Designing a nanobody against an EthD domain-containing protein

The target is an EthD domain-containing protein from Monosporascus: MPATLVLAYPRGSNLDLTYYIDKHLPIALPALTRAGLVSWRVSKAAPGRDGQPASHEVFVFFEFEGVEQIARIAAPENAKANKDASEDLPNYSRLPPISWVVEETASAKLWTDVADCPRTGKEGRGRG

The starting nanobody, numbered sequentially rather than by an antibody scheme: EVQLVESGGGLVQAGGSLRLSCVASGITSNSLIMAWYRQPPGNERDWVATIIGTRTFYADSVKGRFTVSRDNAKNTLYLQMNSLEPEDTATYYCWDFFQGIWGQGTLVTVSS

Here is the predicted structure of the unmutated complex.
Amino acid sequence: MPATLVLAYPRGSNLDLTYYIDKHLPIALPALTRAGLVSWRVSKAAPGRDGQPASHEVFVFFEFEGVEQIARIAAPENAKANKDASEDLPNYSRLPPISWVVEETASAKLWTDVADCPRTGKEGRGRG
Amino acid sequence: EVQLVESGGGLVQAGGSLRLSCVASGITSNSLIMAWYRQPPGNERDWVATIIGTRTFYADSVKGRFTVSRDNAKNTLYLQMNSLEPEDTATYYCWDFFQGIWGQGTLVTVSS
């Protein structure tokens, strides 16, 4: 069952996205990749209702084939990389993230191009 | 500064039981993923068990004999070791993923 490690950096973190992507991820990704990382996403939160700041600024999603792969992040060969990633936190965020592990229970892919729509033909044809 | 301190190791006869503790000082809220490892004499560290929230995962060699748990109020991770075998002799370490740190280790010796 696909599983995602979700990190959320709270408001006030002032997270440096350029540093996170260009410097921090290269430190963190090798351990995650050895454990079986499938994909990652970094997302900025949009402003909330009436333009109010969101409770969390940045969300990071690390997708794995299952929770067992997330458990393998702890493998001994990853010890130094995990330590280096943890120690890098002050270089990109004022606050630590909160985290969850979530398991996918249902999903759907609805429409990706015109050919997938119920109407026939390759170009300009689609439902909707 | 965050530190992990293991305790509860000692000498025990085969078939016996021990409970190891790992106390975290300084930080508590971001310890979602923690693990136990062991280093047999003259060998490299081996993975024993991982806890993610309340979910637990075990190496095949200890499955059914060892149980990891934690008490968040005490910031303590436990390893209950039952039906101990001489091959379980090792220094046992706890590890915290987000802190990237190891404890000092606690020695477990299982005699025949």

All structures and binding effects here are predictions from computer models, not measurements.

1. The binder's Gln99 makes a backbone hydrogen bond with target Ser86. How would Gln99 to Arg change the binder's engagement with the target? It greatly weakens predicted engagement, and the starting design remains the running best. The variant has no reliable modelled placement, so we can only infer that a longer, positively charged side chain fits poorly here.

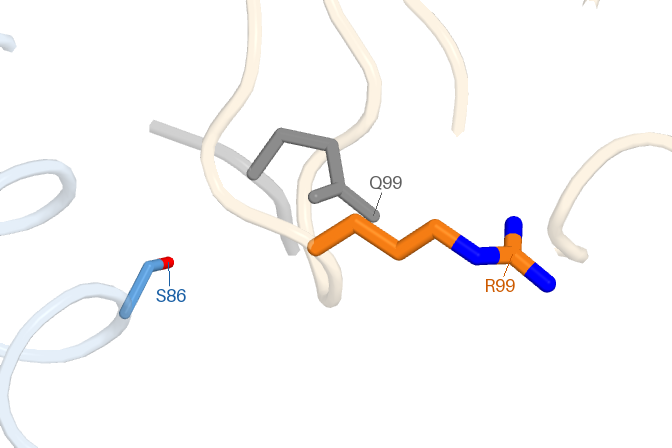
Gln99 to Arg beside target Ser86, with the old side chain in gray, the new one in orange and the target in blue. Only one of the repeated predictions is pictured each time, with dashes for its possible hydrogen bonds; some don't hold up in repeat predictions, and the text doesn't count them.

2. The binder's Ile52 rests against target Ile70, Ala71 and Val101, and its Phe57 against target Val67, Glu68 and Ala71. Is there any binding penalty from Ile52 to Val with Phe57 to Leu? Yes, a penalty is predicted, and the pair is dropped. No convincing complex emerges. Shrinking both CDR2 side chains may leave the target helix less well covered, but this trial cannot separate their effects.

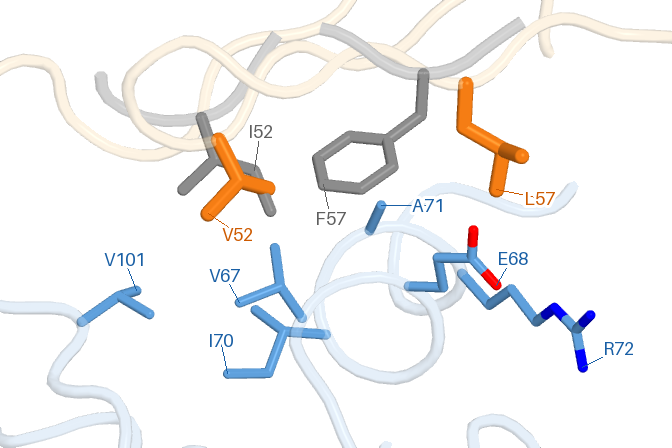
Ile52 to Val and Phe57 to Leu near target Val67, Glu68, Ile70, Ala71 and Val101.

3. The binder's Thr50, also in CDR2, touches target Ala71. How does Thr50 to Tyr alter the way the binder recognises the target? Predicted recognition worsens sharply, so Thr50 stays. The binding arrangement becomes uncertain, plausibly because an aromatic ring has too little room so close to the helix.

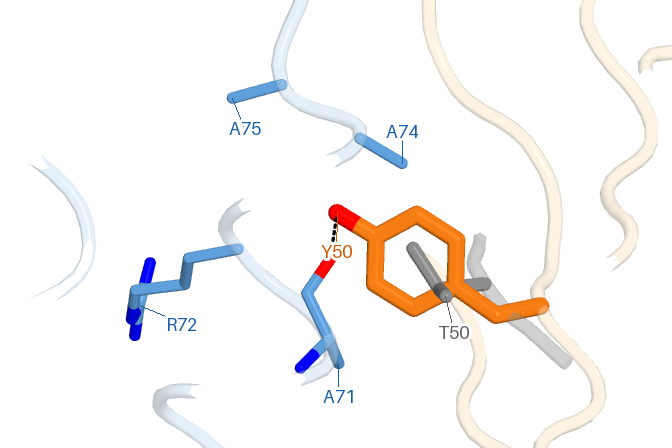
Thr50 to Tyr near target Ala71, Arg72, Ala74 and Ala75.

4. The binder's Ile52 meets target Ile70, Ala71 and Val101, while its Phe97, in CDR3, meets target Leu5 and Ile73. Suppose Ile52 to Met and Phe97 to Tyr were present. Would this become a poorer binder? Yes, it is predicted to be poorer, and neither is kept. Its contacts cannot be read with confidence. Methionine's extra reach or tyrosine's polar hydroxyl could each disturb a nonpolar patch.

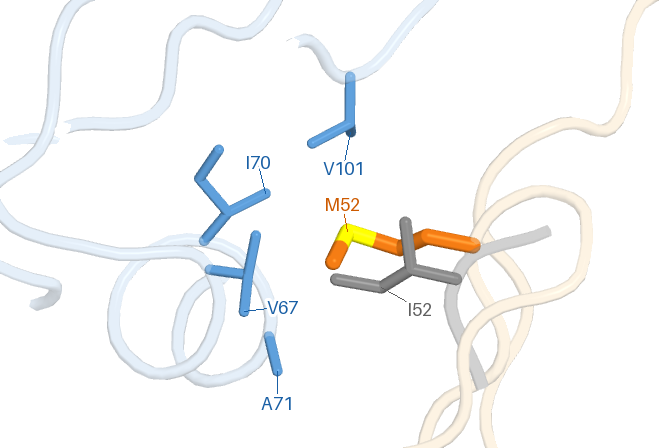
Ile52 to Met among target Val67, Ile70, Ala71 and Val101.

5. The binder's Leu32, in CDR1, lies against target Ser99 and Trp100, and its Phe97 against target Leu5 and Ile73. How would Leu32 to Ala with Phe97 to Trp change engagement? The pair strengthens predicted engagement and enters the running best. Ala32 keeps both neighbours and adds a backbone hydrogen bond to target Ser99, while Trp97 also reaches target Leu7. Elsewhere, the binder's Arg55 gains a salt bridge to target Glu68, though its Tyr37 loses some contact with target Ala74 and Ala75. A smaller residue may let CDR1 approach the strand while the larger ring covers more nonpolar surface, but neither earns the credit alone.

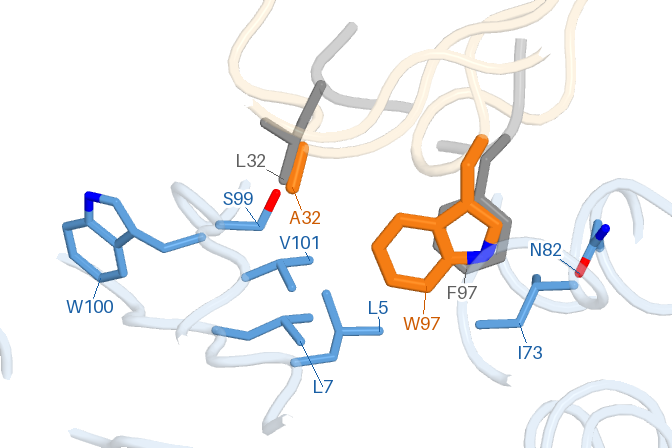
Leu32 to Ala and Phe97 to Trp near target Leu5, Leu7, Ile73, Ser99 and Trp100.

6. The binder's Ile52 now sits among target Val67, Ile70, Ala71 and Val101. Does Ile52 to Val alone carry a binding penalty? No, it brings a predicted bonus and is carried forward. Valine touches the same residues, so the contacts do not explain the gain; it may simply fit more easily. This casts suspicion on Leu57 in trial 2, although the surrounding design has changed.

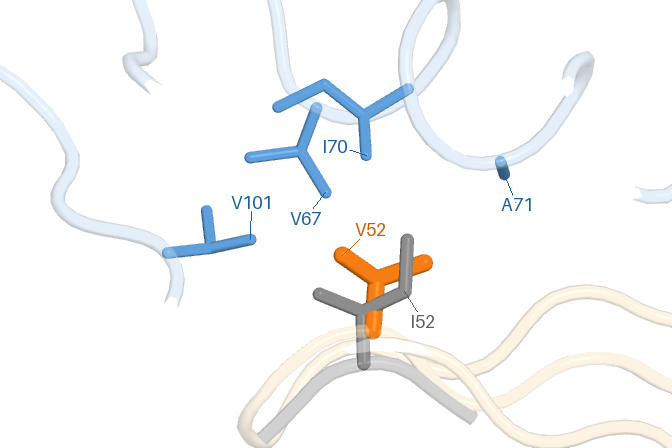
Ile52 to Val among target Val67, Ile70, Ala71 and Val101.

7. The binder's Ile33 contacts target Leu5 and Ile70, and its Phe57 covers target Val67, Glu68 and Ala71. How do Ile33 to Val and Phe57 to Tyr alter recognition? Modelled recognition worsens, and both are discarded. Tyr57 keeps the same neighbours, but Val33 only grazes target Ile70, and the salt bridge to target Glu68 disappears. Lost nonpolar packing in CDR1 is a plausible cause, though the added hydroxyl may contribute.

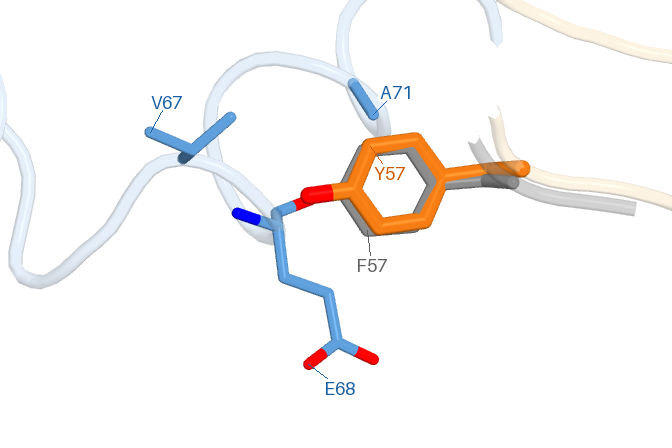
Phe57 to Tyr beside target Val67, Glu68 and Ala71.

8. The binder's Ala32 touches target Ser99 and Trp100, while its Gly100, in CDR3, scarcely reaches target Ser86. Suppose we have Ala32 to Pro and Gly100 to Asn. Would binding be poorer? No, it is predicted to be better, making this the running best. Pro32 keeps its packing but loses the backbone hydrogen bond, and Asn100 settles against target Lys83 and Ser86. The salt bridge to target Glu68 goes here too, so it seems dispensable. A stiffer CDR1, the added helix contact or both may explain the gain.

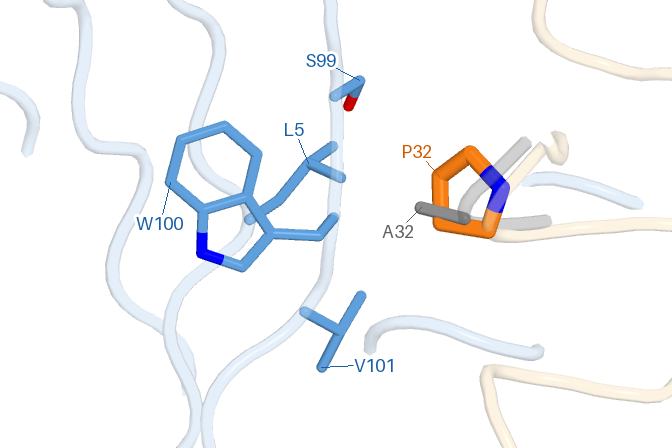
Ala32 to Pro near target Leu5, Ser99, Trp100 and Val101.

9. The binder's Asn30, in CDR1, only brushes target Ser99. Any binding penalty from Asn30 to Asp? Essentially none is predicted, and no bonus either, so Asn30 stays. Aspartate makes the same glancing contact, and its charge probably lies too far out to matter.

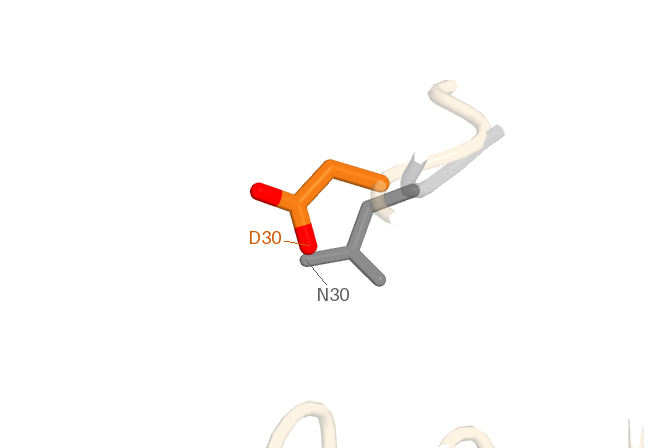
Asn30 to Asp, with no target residue near enough to draw.

10. The binder's Pro32 rests on target Ser99 and Trp100. How would Pro32 to Lys change engagement? It severely weakens computed engagement, and proline is retained. Lysine still touches target Ser99 but loses Trp100. A long, flexible, charged side chain is probably a poor substitute for a compact ring against this strand.

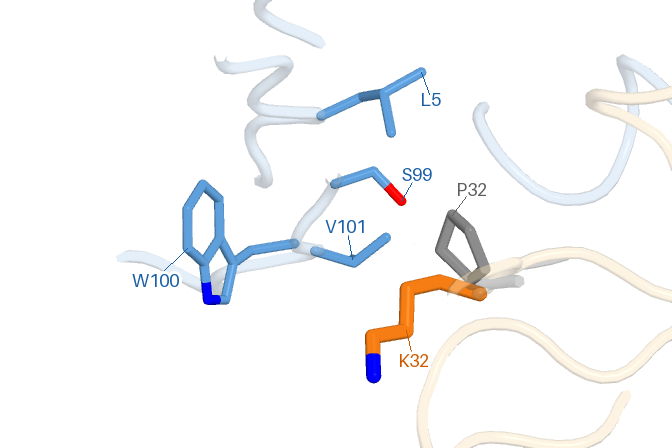
Pro32 to Lys near target Leu5, Ser99, Trp100 and Val101.

11. The binder's Gly53, in CDR2, has no consistent contact with the target. How does Gly53 to Thr alter recognition? Predicted recognition is about the same, and the running best keeps glycine. Threonine does reach target Val101, but whatever that adds may be offset by strain in the loop.

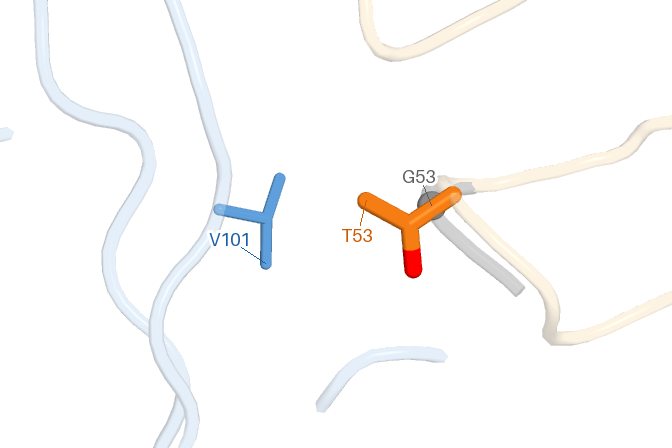
Gly53 to Thr beside target Val101.

12. The binder's Thr50 touches target Ala71, and its Val52 nestles among target Val67, Ile70, Ala71 and Val101. With Thr50 to Ile and Val52 to Ser, would this be a poorer binder? Yes, a far poorer one by prediction, and neither is adopted. There is no dependable structure to inspect. Serine may be too small and polar for that cluster, or isoleucine may crowd the helix.

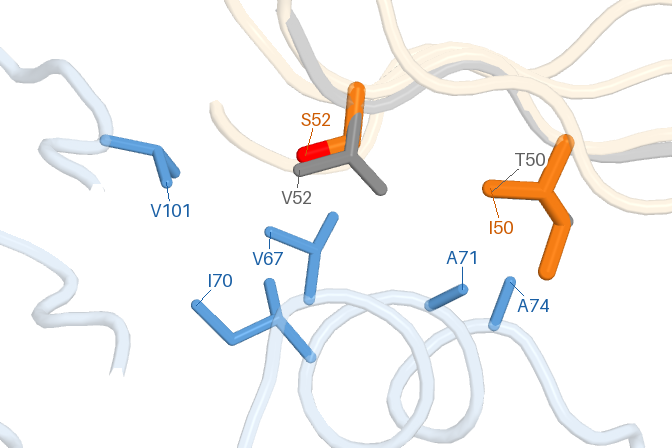
Thr50 to Ile and Val52 to Ser, overlaid on the earlier design's pose, near target Val67, Ile70, Ala71, Ala74 and Val101.

13. The binder's Ile33 leans on target Ile70, and its Gln99 makes a backbone hydrogen bond with target Ser86. What would Ile33 to Trp with Gln99 to Asn do to engagement? Predicted engagement falls steeply, so the running best stands. The binder's position is left unresolved. Tryptophan may be too bulky beside the helix, and asparagine may reshape CDR3.

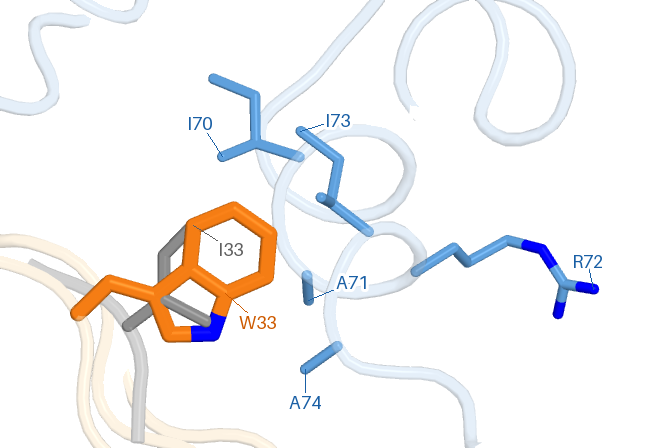
Ile33 to Trp beside target Ile70, Ala71, Arg72, Ile73 and Ala74.

14. The binder's Pro32 contacts target Ser99 and Trp100, and its Asn100 contacts target Lys83 and Ser86. Is there a penalty for Pro32 to Gly with Asn100 to His? Yes, a large one is computed, and both are rejected. Gly32 merely skims target Ser99 and Val101, while His100 loses target Lys83. Gains elsewhere, including a hydrogen bond from binder Ser31 to the backbone of target Ser99 and the restored bridge to target Glu68, do not compensate. A looser CDR1 or thinner helix contact could be responsible.

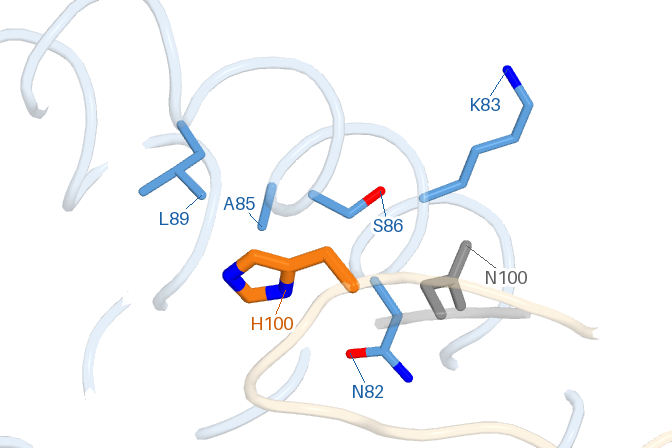
Asn100 to His near target Asn82, Lys83, Ala85, Ser86 and Leu89.

15. The binder's Arg55, in CDR2, lies against target Val67 and forms a salt bridge with target Glu103. How does Arg55 to Met alter recognition? Predicted recognition becomes much worse, so arginine stays. Methionine preserves the contact with target Val67 but has no charge, which suggests that the salt bridge is what matters.

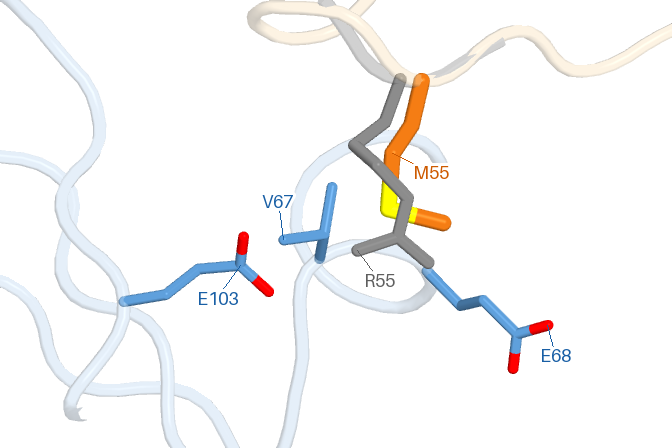
Arg55 to Met near target Val67, Glu68 and Glu103.

16. The binder's Phe98, in CDR3, touches target Pro96, Pro97 and Ser99. Suppose Phe98 to Leu were present. Would the binder be poorer? No, it is predicted to be better, and the replacement is kept. Leucine retains only target Ser99, but binder Ile33 regains target Leu5 and binder Tyr37 again rests against target Ala74. The smaller side chain may let the rest of the interface seat more closely.

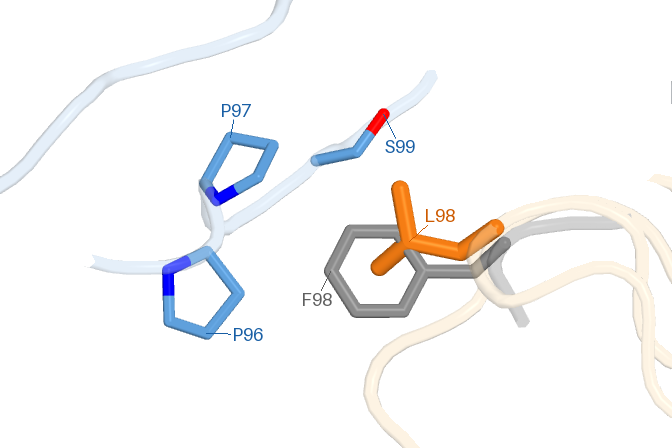
Phe98 to Leu beside target Pro96, Pro97 and Ser99.

The overall best design carries Leu32 to Pro, Ile52 to Val, Phe97 to Trp, Phe98 to Leu and Gly100 to Asn. Its interface is modelled with confidence, and it is predicted to bind far better than the start.

Its sequence: EVQLVESGGGLVQAGGSLRLSCVASGITSNSPIMAWYRQPPGNERDWVATIVGTRTFYADSVKGRFTVSRDNAKNTLYLQMNSLEPEDTATYYCWDWLQNIWGQGTLVTVSS

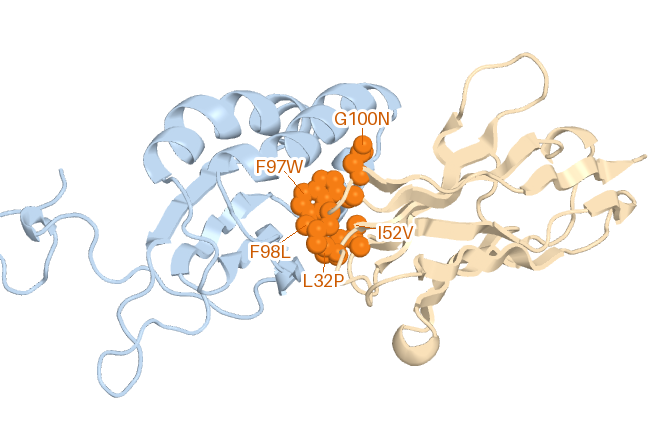
The whole final complex, with the target in pale blue, the binder in pale orange and the side chains that differ from the start as orange spheres.

The predictions favor a closely fitted nonpolar surface across the target's helix and neighbouring strands. On the binder, that means Val52 and Phe57 around target Val67 and Ala71, Ile33 against target Leu5 and Ile70, a small Thr50 facing the helix, and leucine rather than phenylalanine at position 98. They also favor a positive Arg55 paired with target Glu103. A compact Pro32 on target Ser99 and Trp100, a broad Trp97 over target Leu5 and Leu7, and a polar Asn100 by target Lys83 belong to the favored design, though each arrives in a paired replacement. The binder's Tyr37 and Gln99 supply hydrogen bonds to target Ala74 and Ser86, and its Trp47 and Trp95 add packing that no trial tests.

The predictions most clearly disfavor losing the charge at binder position 55, a bulky ring at 50, and long positive side chains at 32 or 99. Paired trials also caution against resizing Ile33, replacing Phe57, or placing serine or methionine at 52, glycine at 32 or histidine at 100. Against this target, the modelled gains seem to follow fit more than the sheer amount of contact.